Side-chain edits in a minibinder against an RpiB/LacA/LacB family sugar-phosphate isomerase

The target was an RpiB/LacA/LacB family sugar-phosphate isomerase from a Spirochaetota bacterium.

Target sequence: MKVIIGADFAGFDLKEDVKSHLEEKGVNLTDIGMYNLKDDIPYYEVAAIAAKKIQAGEAEKGILFCGTGMGVSIVANKFKGIYASVVESEFTGERCKIINNSNILTMGGWIVSAHRAKKICDLWLEASFAKGVKELEEVSDFLKSAFSEIEKIEDMTMK

Starting binder sequence: MKIKKLGDFEFELEFEDGSTAIVSGKPFNFIKSEGLKVSLTVDNEDPEEVLEAILEIAKENKLDNVLVDVYFPSGSVLIVKMHDGELYFEYEEK

The two are predicted to dock like this:
């Protein structure tokens, strides 16, 4: 599984903390920047690069950081086939994959501590769509149906 | 506890049990206000005393924002957040 990681200036430190953690766990990461504090890659460029690489099949998932996490999520969601979720908790980090099949996870470097962000990423990367919660067999069909409806909306509104 | 300022975002803490810790923090700018970001490890087992130290650092240095992870010997973690002076914290027991 190939994972993109990226951040603007406000998310840079959190990205570096999460990157180090995930590399120690053997995650196959591609860092798309910022690469150091002298780079100036704004959140909307980081998100567009990540979204395009996922669309092209160069990676399966992305983890993006900005100040609040919201800007990278908004921009990523402008791209067809991209389902980005901004999260601040282990609960939402895990469940945005299980419930919504998110392929981009976003967090704010002003908002989420390094400790919390590492745990969120671990849970999200281990999660599977419509699986892993005891009650899910009765809900799994609904989750898949709802995702199909999202894809239909996408087909109507995006090229 | 006692706090000795070593630099702009660097502090030495001495706790009531005699243990010490060095805060080697990083600045972050939240629009118009300054903040302190750091992950630190302490030998102190009292999360209330550590929280007080962090809040005193913020007060004395006029920091409206903090984002701090504190790792205790037990494996417990204190997370301290302050946004525009509003405090939020949680303590995760091992």
């Amino acid at each position: 599984m190939k994972v993109i990681i990226g951040a603007d200036f406000a998310g840079f430190d959190l990205k570096e903390d999460v990157k180090s953690h995930l590399e120690e766990k053997g995650v196959n990461l591609t860092d798309i920047g910022m690469y150091n504090l002298k780079d100036d890659i704004p959140y909307y460029e980081v998100a567009a690069i990540a979204a395009k690489k996922i669309q092209a099949g160069e990676a399966e998932k992305g983890i993006l950081f900005c100040g609040t996490g919201m800007g990278v999520s908004i921009v990523a969601n402008k791209f067809k086939g991209i389902y980005a979720s901004v999260v601040e908790s282990e609960f939402t980090g895990e469940r945005c994959k299980i419930i919504n099949n998110s392929n981009i996870l976003t967090m704010g470097g002003w908002i989420v501590s390094a400790h919390r962000a590492k745990k969120i990423c671990d849970l999200w990367l281990e999660a599977s769509f419509a699986k892993g919660v005891k009650e899910l067999e009765e809900v799994s069909d609904f989750l898949k149906s709802a995702f199909s409806e999202i894809e239909k909306i996408e087909d109507m509104t995006m090229k | 506890m006692k706090i000795k300022k070593l630099g702009d975002f660097e502090f030495e803490l001495e706790f009531e049990d005699g243990s010490t810790a060095i805060v080697s923090g990083k600045p972050f700018n939240f629009i118009k206000s300054e903040g302190l970001k750091v992950s630190l490890t302490v030998d102190n087992e009292d999360p209330e005393e550590v929280l007080e130290a962090i809040l005193e650092i913020a007060k004395e240095n006029k920091l409206d924002n903090v984002l701090v992870d504190v790792y205790f010997p037990s494996g417990s973690v204190l997370i301290v957040k302050m946004h525009d002076g509003e405090l939020y914290f949680e303590y995760e027991e091992k």

All structures and effects on binding were computed predictions, presumably reasonable guesses but not measurements.

Mutant 1 introduced F30V/H83W into the starting binder, the initial template. Phe30 in strand 4 had rested against target Trp110, while His83 in strand 7 had hydrogen-bonded to that residue's backbone and touched target Ile111. The binder with F30V/H83W was predicted to be a stronger hit than the template and replaced it. Both new residues kept those contacts, and binder Tyr71 gained a hydrogen bond to target His115. The larger indole may have covered Ile111 better, although neither edit was tested alone.

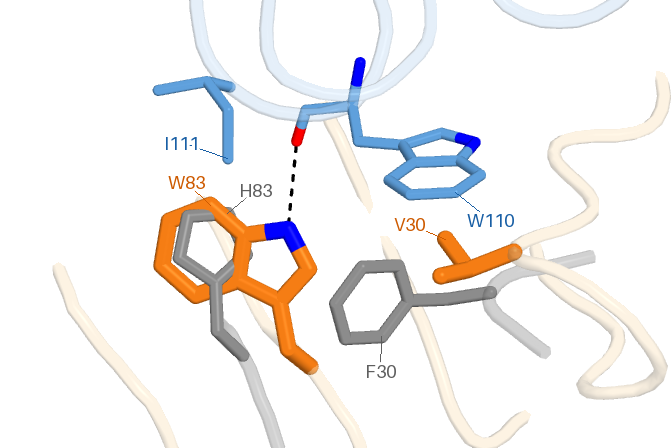
H83W and F30V beside target Trp110 and Ile111, with old side chains in gray, new ones in orange and target residues in blue. Each close-up shows one of several predicted models, with close polar atoms joined by dashes; some don't hold up in repeat predictions, and the text doesn't count them.

Mutant 2 carried K37Y/E52D. Lys37 in strand 5 had lain against target Asp13, whereas Glu52 in helix 1 had no lasting target contact. Set against the template, this variant was modelled as a roughly equivalent binder and was not retained. Tyr37 still met Asp13 and added a hydrogen bond to target Asp17. Binder Ile79 reached target His115, but binder Tyr71 lost its hydrogen bond there, so gains and losses may have cancelled.

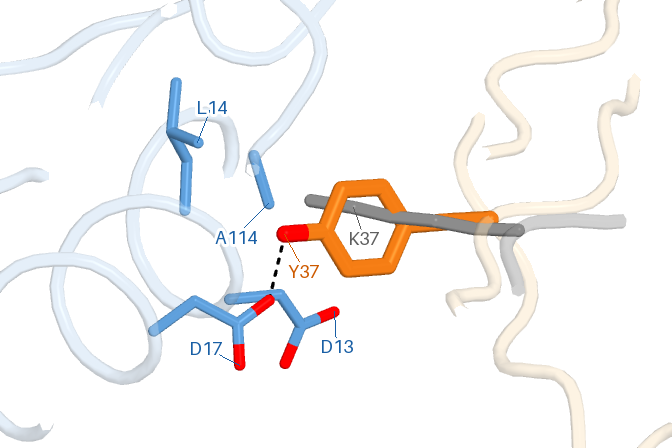
K37Y with target Asp13, Leu14, Asp17 and Ala114.

Mutant 3 combined Y71K/K81A/E90D, in strands 6, 7 and 8. Tyr71 had touched and hydrogen-bonded to target His115, Lys81 had hydrogen-bonded to the backbone of target Ile111, and Glu90 had formed a salt bridge with target Arg116. The predicted effect on binding was unfavorable, and the template stood. Asp90 preserved the salt bridge, but Lys71 and Ala81 made no persistent contact. Exchanging an aromatic ring for a positive charge beside a basic target helix plausibly contributed.

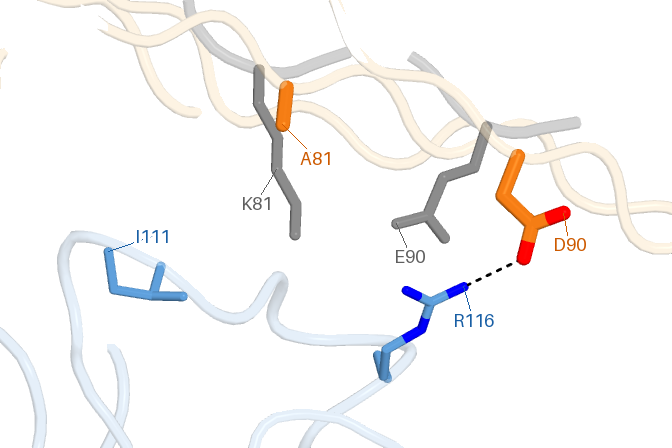
E90D and K81A with target Ile111 and Arg116.

Mutant 4 carried F28L/K32G/K94A. Phe28 in strand 4 had leaned on target Trp110, while the loop residues Lys32 and Lys94 had no regular target partner. Predicted engagement of the target intensified, and this mutant became the template. Leu28 still met Trp110, and the loop positions remained out of contact. The unchanged contacts did not explain the gain or single out an edit.

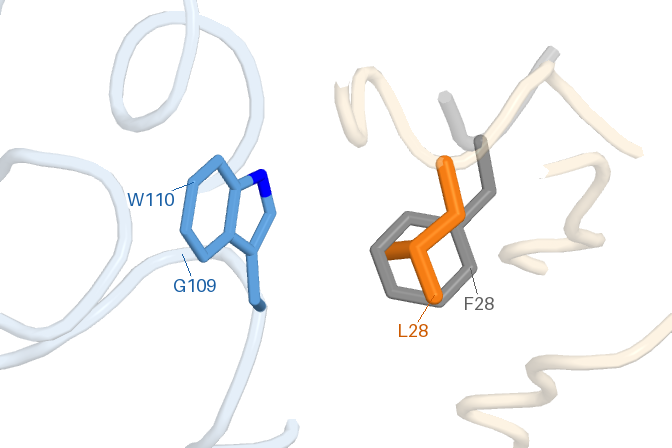
F28L with target Gly109 and Trp110.

Mutant 5 introduced N29S/E90L/E92L. Asn29 in strand 4 had touched target Phe9 and hydrogen-bonded through its own backbone to target Trp110. In strand 8, both glutamates had paired with target Arg116, and Glu92 had also bonded to target His115 and Lys119. The binder with these edits was predicted to be a far weaker hit than the template and was dropped. Ser29 kept the backbone bond, but Leu90 lost contact, Leu92 only grazed His115, and binder Trp83 lost its hydrogen bond. The likely cost was leaving Arg116 and Lys119 without acidic partners.

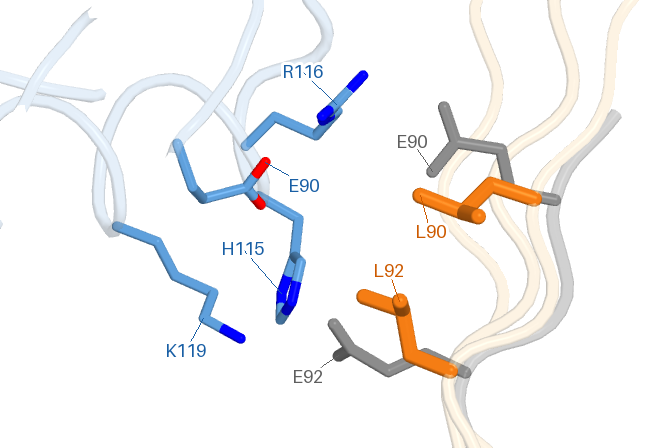
Binder edits E92L and E90L with the target's own Glu90, His115, Arg116 and Lys119.

Mutant 6 had the single edit V77Y, in strand 7, where valine had sat against target His115. Relative to the template, the variant was modelled as a far weaker binder and was discarded. Tyr77 still touched His115 and added a hydrogen bond to target Lys119, but binder Glu92 lost its bond to His115 and binder Lys37 its packing against target Asp13. The bulky ring probably disturbed the surrounding fit by more than a new hydrogen bond could repay.

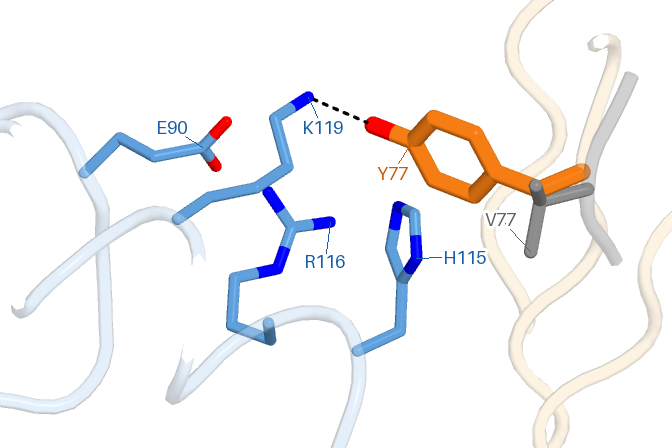
V77Y with target Glu90, His115, Arg116 and Lys119.

Mutant 7 combined K26L/L67D/V77A/E92A. Lys26 in strand 4 had formed a salt bridge with target Asp13, and Leu67 in strand 6 had covered target Ile111, Val112 and Ser113. Val77 and Glu92 had met target His115, with Glu92 also pairing with Arg116 and Lys119. The computed effect was strongly unfavorable, and the edits were set aside. The binder could not be placed reliably, leaving its contacts unknown. A carboxylate facing nonpolar loop residues and the removal of salt bridges were both plausible causes.

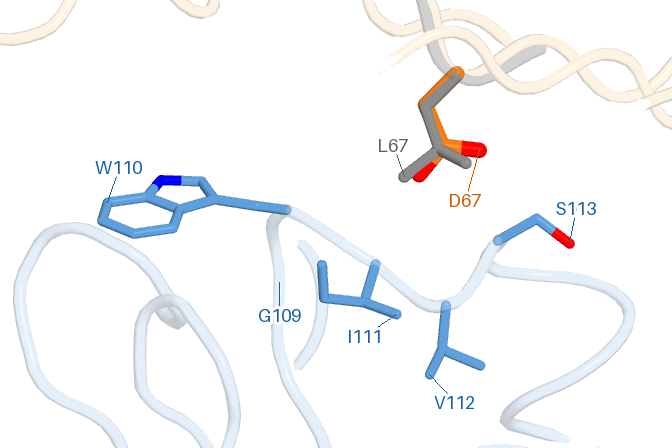
L67D, overlaid on the template's pose, with target Gly109 through Ser113.

Mutant 8 carried D69N/K81R. Asp69 in strand 6 had hydrogen-bonded to target Ser113 and the backbone of Ala114 and His115, and Lys81 to the backbone of target Ile111. Predicted engagement waned sharply, and the template was kept. No dependable binding geometry emerged. Asp69 had faced the start of a target helix, where exposed backbone amides suit a negative charge, so neutral asparagine may have been a poor substitute. A contribution from Arg81 could not be excluded.

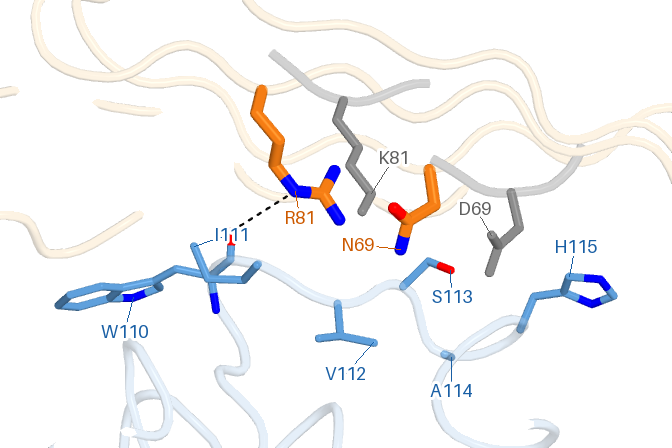
D69N and K81R with target Trp110 through His115.

Mutant 9 introduced K37N/S39D/L67F. Lys37 had touched target Asp13 and paired with Asp17, Ser39 in strand 5 had brushed target Ala114, and Leu67 had covered target Ile111 through Ser113. This binder was predicted to be a far weaker hit than the template and was not kept. Its position on the target was uncertain. Phe67 may have crowded the loop, while losing a lysine and adding an aspartate may have been costly near the target's acidic residues.

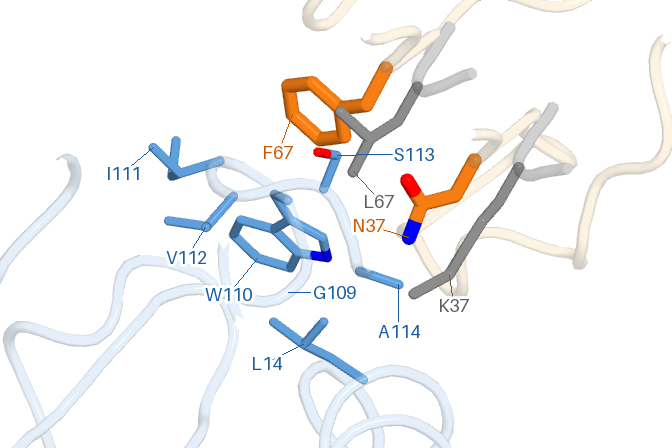
L67F and K37N with target Leu14 and Gly109 through Ala114.

Mutant 10 carried K37Y alone, replacing the lysine that had touched target Asp13 and formed a salt bridge with Asp17. Set against the template, the variant was modelled as a stronger binder and took its place. Tyr37 lay against Asp13 and hydrogen-bonded to Asp17, and binder Lys26 gained packing against Asp13. Tyrosine probably offered a broader surface while keeping a polar link. The neutral result of mutant 2 may have reflected its additional E52D or its earlier template.

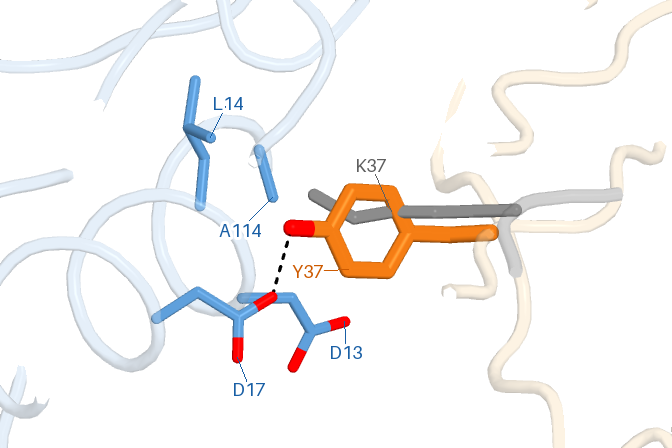
K37Y with target Asp13, Leu14, Asp17 and Ala114.

Mutant 11 combined D69E/Y71F/E90D. Asp69 had hydrogen-bonded to target Ser113 through His115, Tyr71 had bonded to target His115, and Glu90 had paired with target Arg116. The predicted effect was strongly unfavorable, and the template remained. The complex was too uncertain for contacts to be assigned. Since all charges were conserved, the altered reach of the acids or the missing tyrosine hydroxyl was a likelier cause than net charge.

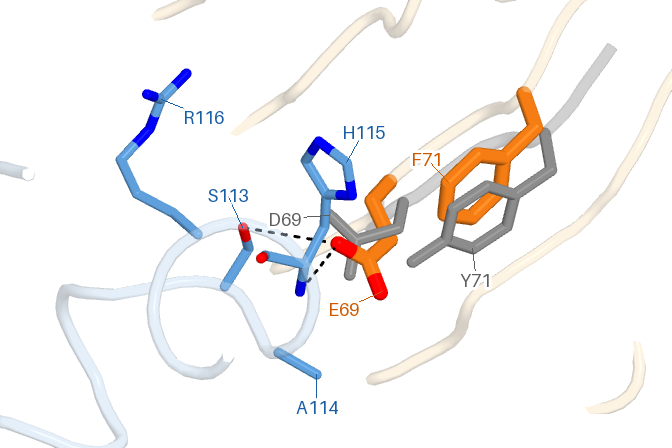
D69E and Y71F with target Ser113 through Arg116.

Mutant 12 carried V30F/K81S/W83N. Val30 had touched target Trp110, Lys81 had bonded to the backbone of target Ile111, and Trp83 had contacted both residues. Predicted engagement persisted essentially unchanged, and the edits were not adopted. Phe30 met Trp110, and Asn83 kept the hydrogen bond to its backbone but not the packing against Ile111. Ser81 fell out of contact, and binder Glu92 lost its salt bridge to target Arg116. These interactions appeared dispensable, unless the edits compensated for one another.

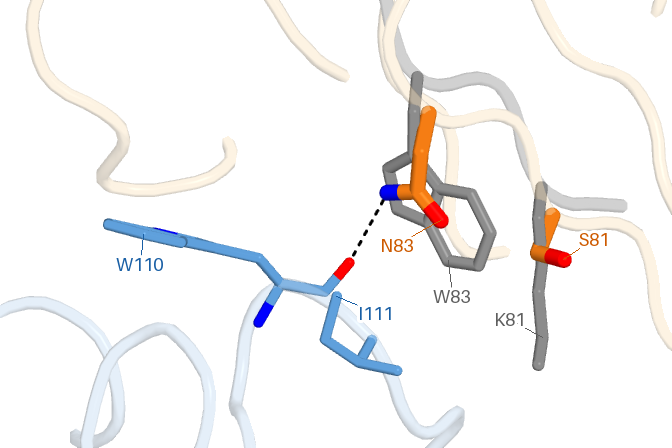
W83N and K81S with target Trp110 and Ile111.

Mutant 13 introduced I31N/K81M/E86V/E92D. Loop residue Ile31 had grazed target Trp110, Lys81 had bonded to the target Ile111 backbone, and Glu86 in strand 8 had no lasting target contact. Glu92 had engaged target His115, Arg116 and Lys119 while lying close to binder Glu90. The binder with these edits was predicted to be a stronger hit and became the template. Asn31 settled against Trp110, Met81 lightly touched Ile111 and Arg116, and Val86 stayed out of contact. Asp92 kept only the Lys119 salt bridge. Less repulsion between the binder's acids or closer contact with Trp110 may have helped, but no edit was isolated.

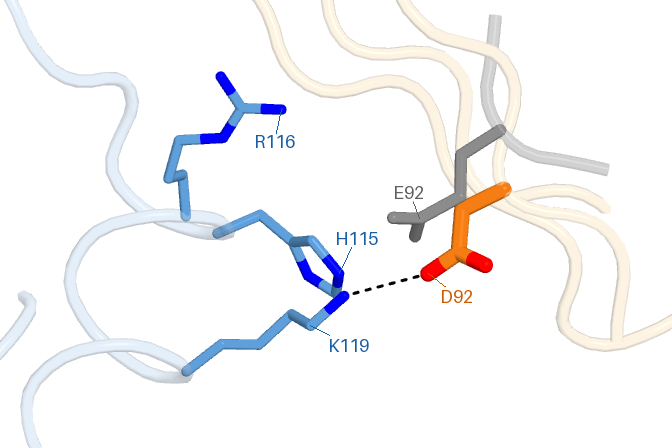
E92D with target His115, Arg116 and Lys119.

Mutant 14 combined P27F/N29M/Y37F/E90K. Pro27 in strand 4 had brushed target Asp13, and the Asn29 backbone had bonded to target Trp110. Tyr37 had engaged target Asp13 and Asp17, and Glu90 had paired with target Arg116. Compared with the template, the variant was modelled as a far weaker binder and was dropped. It had no well-defined placement. Lys90 would be expected to repel Arg116, and Phe37 lacked the hydroxyl for Asp17, though the other edits may also have mattered.

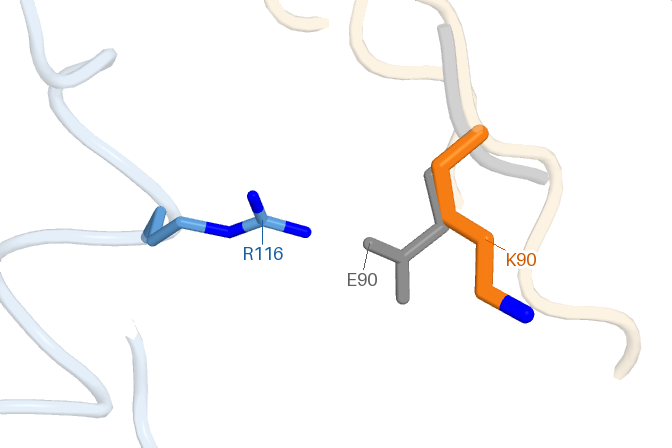
E90K, overlaid on the template's pose, with target Arg116.

Mutant 15 carried L28I/N29I/N31S/E90W. Leu28, Asn29 and Asn31 had all contacted target Trp110, and Glu90 had paired with target Arg116. The computed effect was strongly unfavorable, and the template stood. Ile29 kept the backbone bond, but Ile28 left Trp110, Ser31 scarcely reached it, and Trp90 found no stable partner. Binder Leu67 also lost contact with target Ile111 and Val112. A looser hold on the loop probably compounded the missing salt bridge.

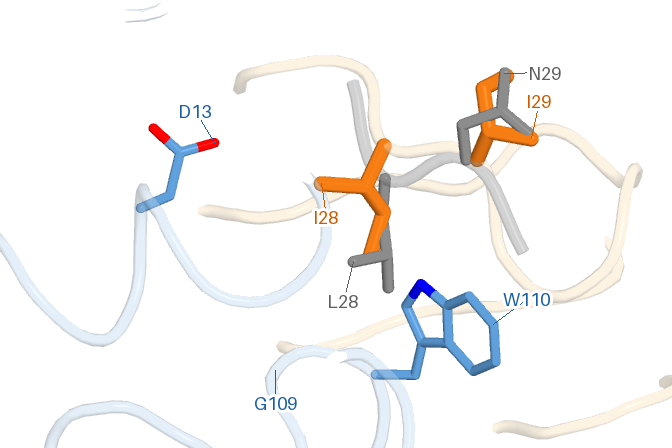
L28I and N29I with target Asp13, Gly109 and Trp110.

Mutant 16 introduced N31I/Y37K/M81S. Asn31 had rested on target Trp110, Tyr37 had engaged target Asp13 and Asp17, and Met81 had skimmed target Ile111 and Arg116. Predicted engagement waned, and the edits were not retained. Ile31 still met Trp110, but Ser81 lost contact and Lys37 only brushed target Asp13, Leu14 and Gly109. Loss of the tyrosine was the likeliest cause, consistent with mutant 10.

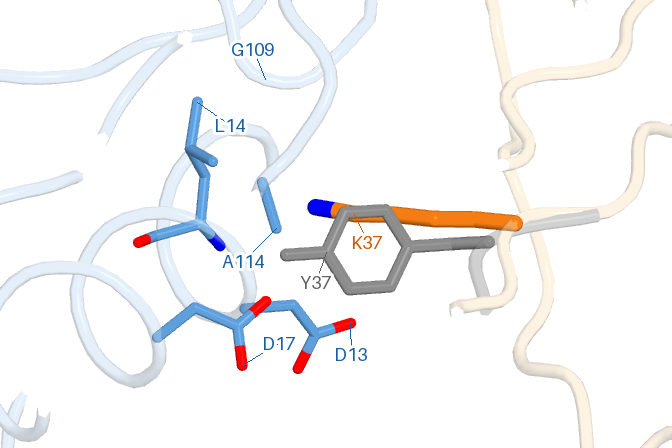
Y37K with target Asp13, Leu14, Asp17, Gly109 and Ala114.

Mutant 17 combined N31L/L67D/D69N/I79Q. Asn31 had touched target Trp110, Leu67 had covered target Trp110 through Ser113, Asp69 had bonded to target Ser113 through His115, and Ile79 in strand 7 had lain against His115. This binder was predicted to be a far weaker hit than the template and was discarded. No trustworthy arrangement of the complex was obtained. Adding charge against the nonpolar loop while removing it from the helix start probably suited neither site.

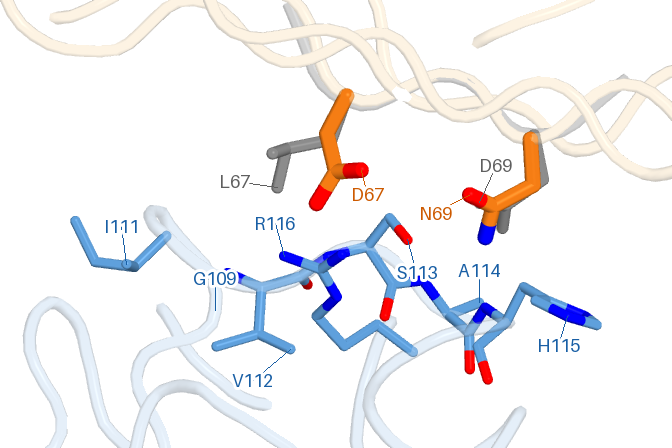
L67D and D69N, overlaid on the template's pose, with target Gly109 and Ile111 through Arg116.

The best design overall was mutant 13, which carried F28L/F30V/I31N/K32G/K37Y/K81M/H83W/E86V/E92D/K94A relative to the start. It was predicted to bind far better than the starting binder, with a confidently modelled interface.

Final binder sequence: MKIKKLGDFEFELEFEDGSTAIVSGKPLNVNGSEGLYVSLTVDNEDPEEVLEAILEIAKENKLDNVLVDVYFPSGSVLIVMMWDGVLYFEYDEA

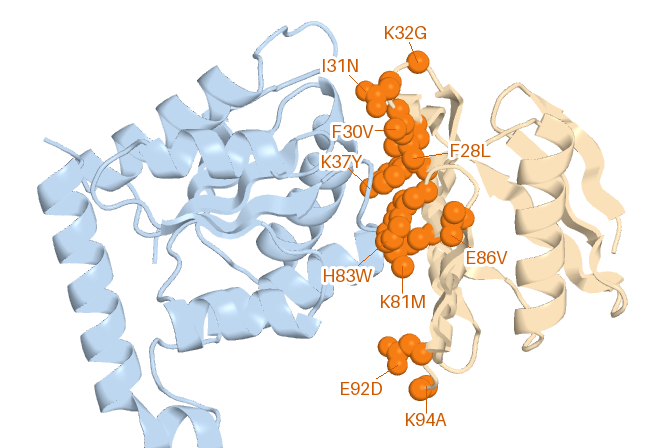
The final complex, with the target in pale blue, the binder in pale orange and side chains differing from the start as orange spheres.

Taken together, the predictions favored a binder centered on Leu67, an aliphatic side chain against the target's Trp110 to Ser113 loop, and Asp69, a short acid at the start of the following target helix. Every mutant altering either fared far worse, although each included other edits. Binder Leu28, Val30, Asn31 and Trp83 packed around target Trp110 and Ile111, with some latitude at binder positions 30, 81 and 83. Target His115 was suited by a hydrogen-bonding aromatic, binder Tyr71, alongside the aliphatic Val77 and Ile79. At the charged flanks, the favored binder offered Glu90 and Asp92 to target Arg116 and Lys119, and Lys26 and Tyr37 to target Asp13 and Asp17.

Single edits supported tyrosine at binder position 37 and argued against its bulk at 77. On the less direct evidence of combined edits, the predictions also favored avoiding a charged or aromatic residue at 67, a neutral or longer side chain at 69, loss of the tyrosine at 71, and removal of the acids at 90 and 92.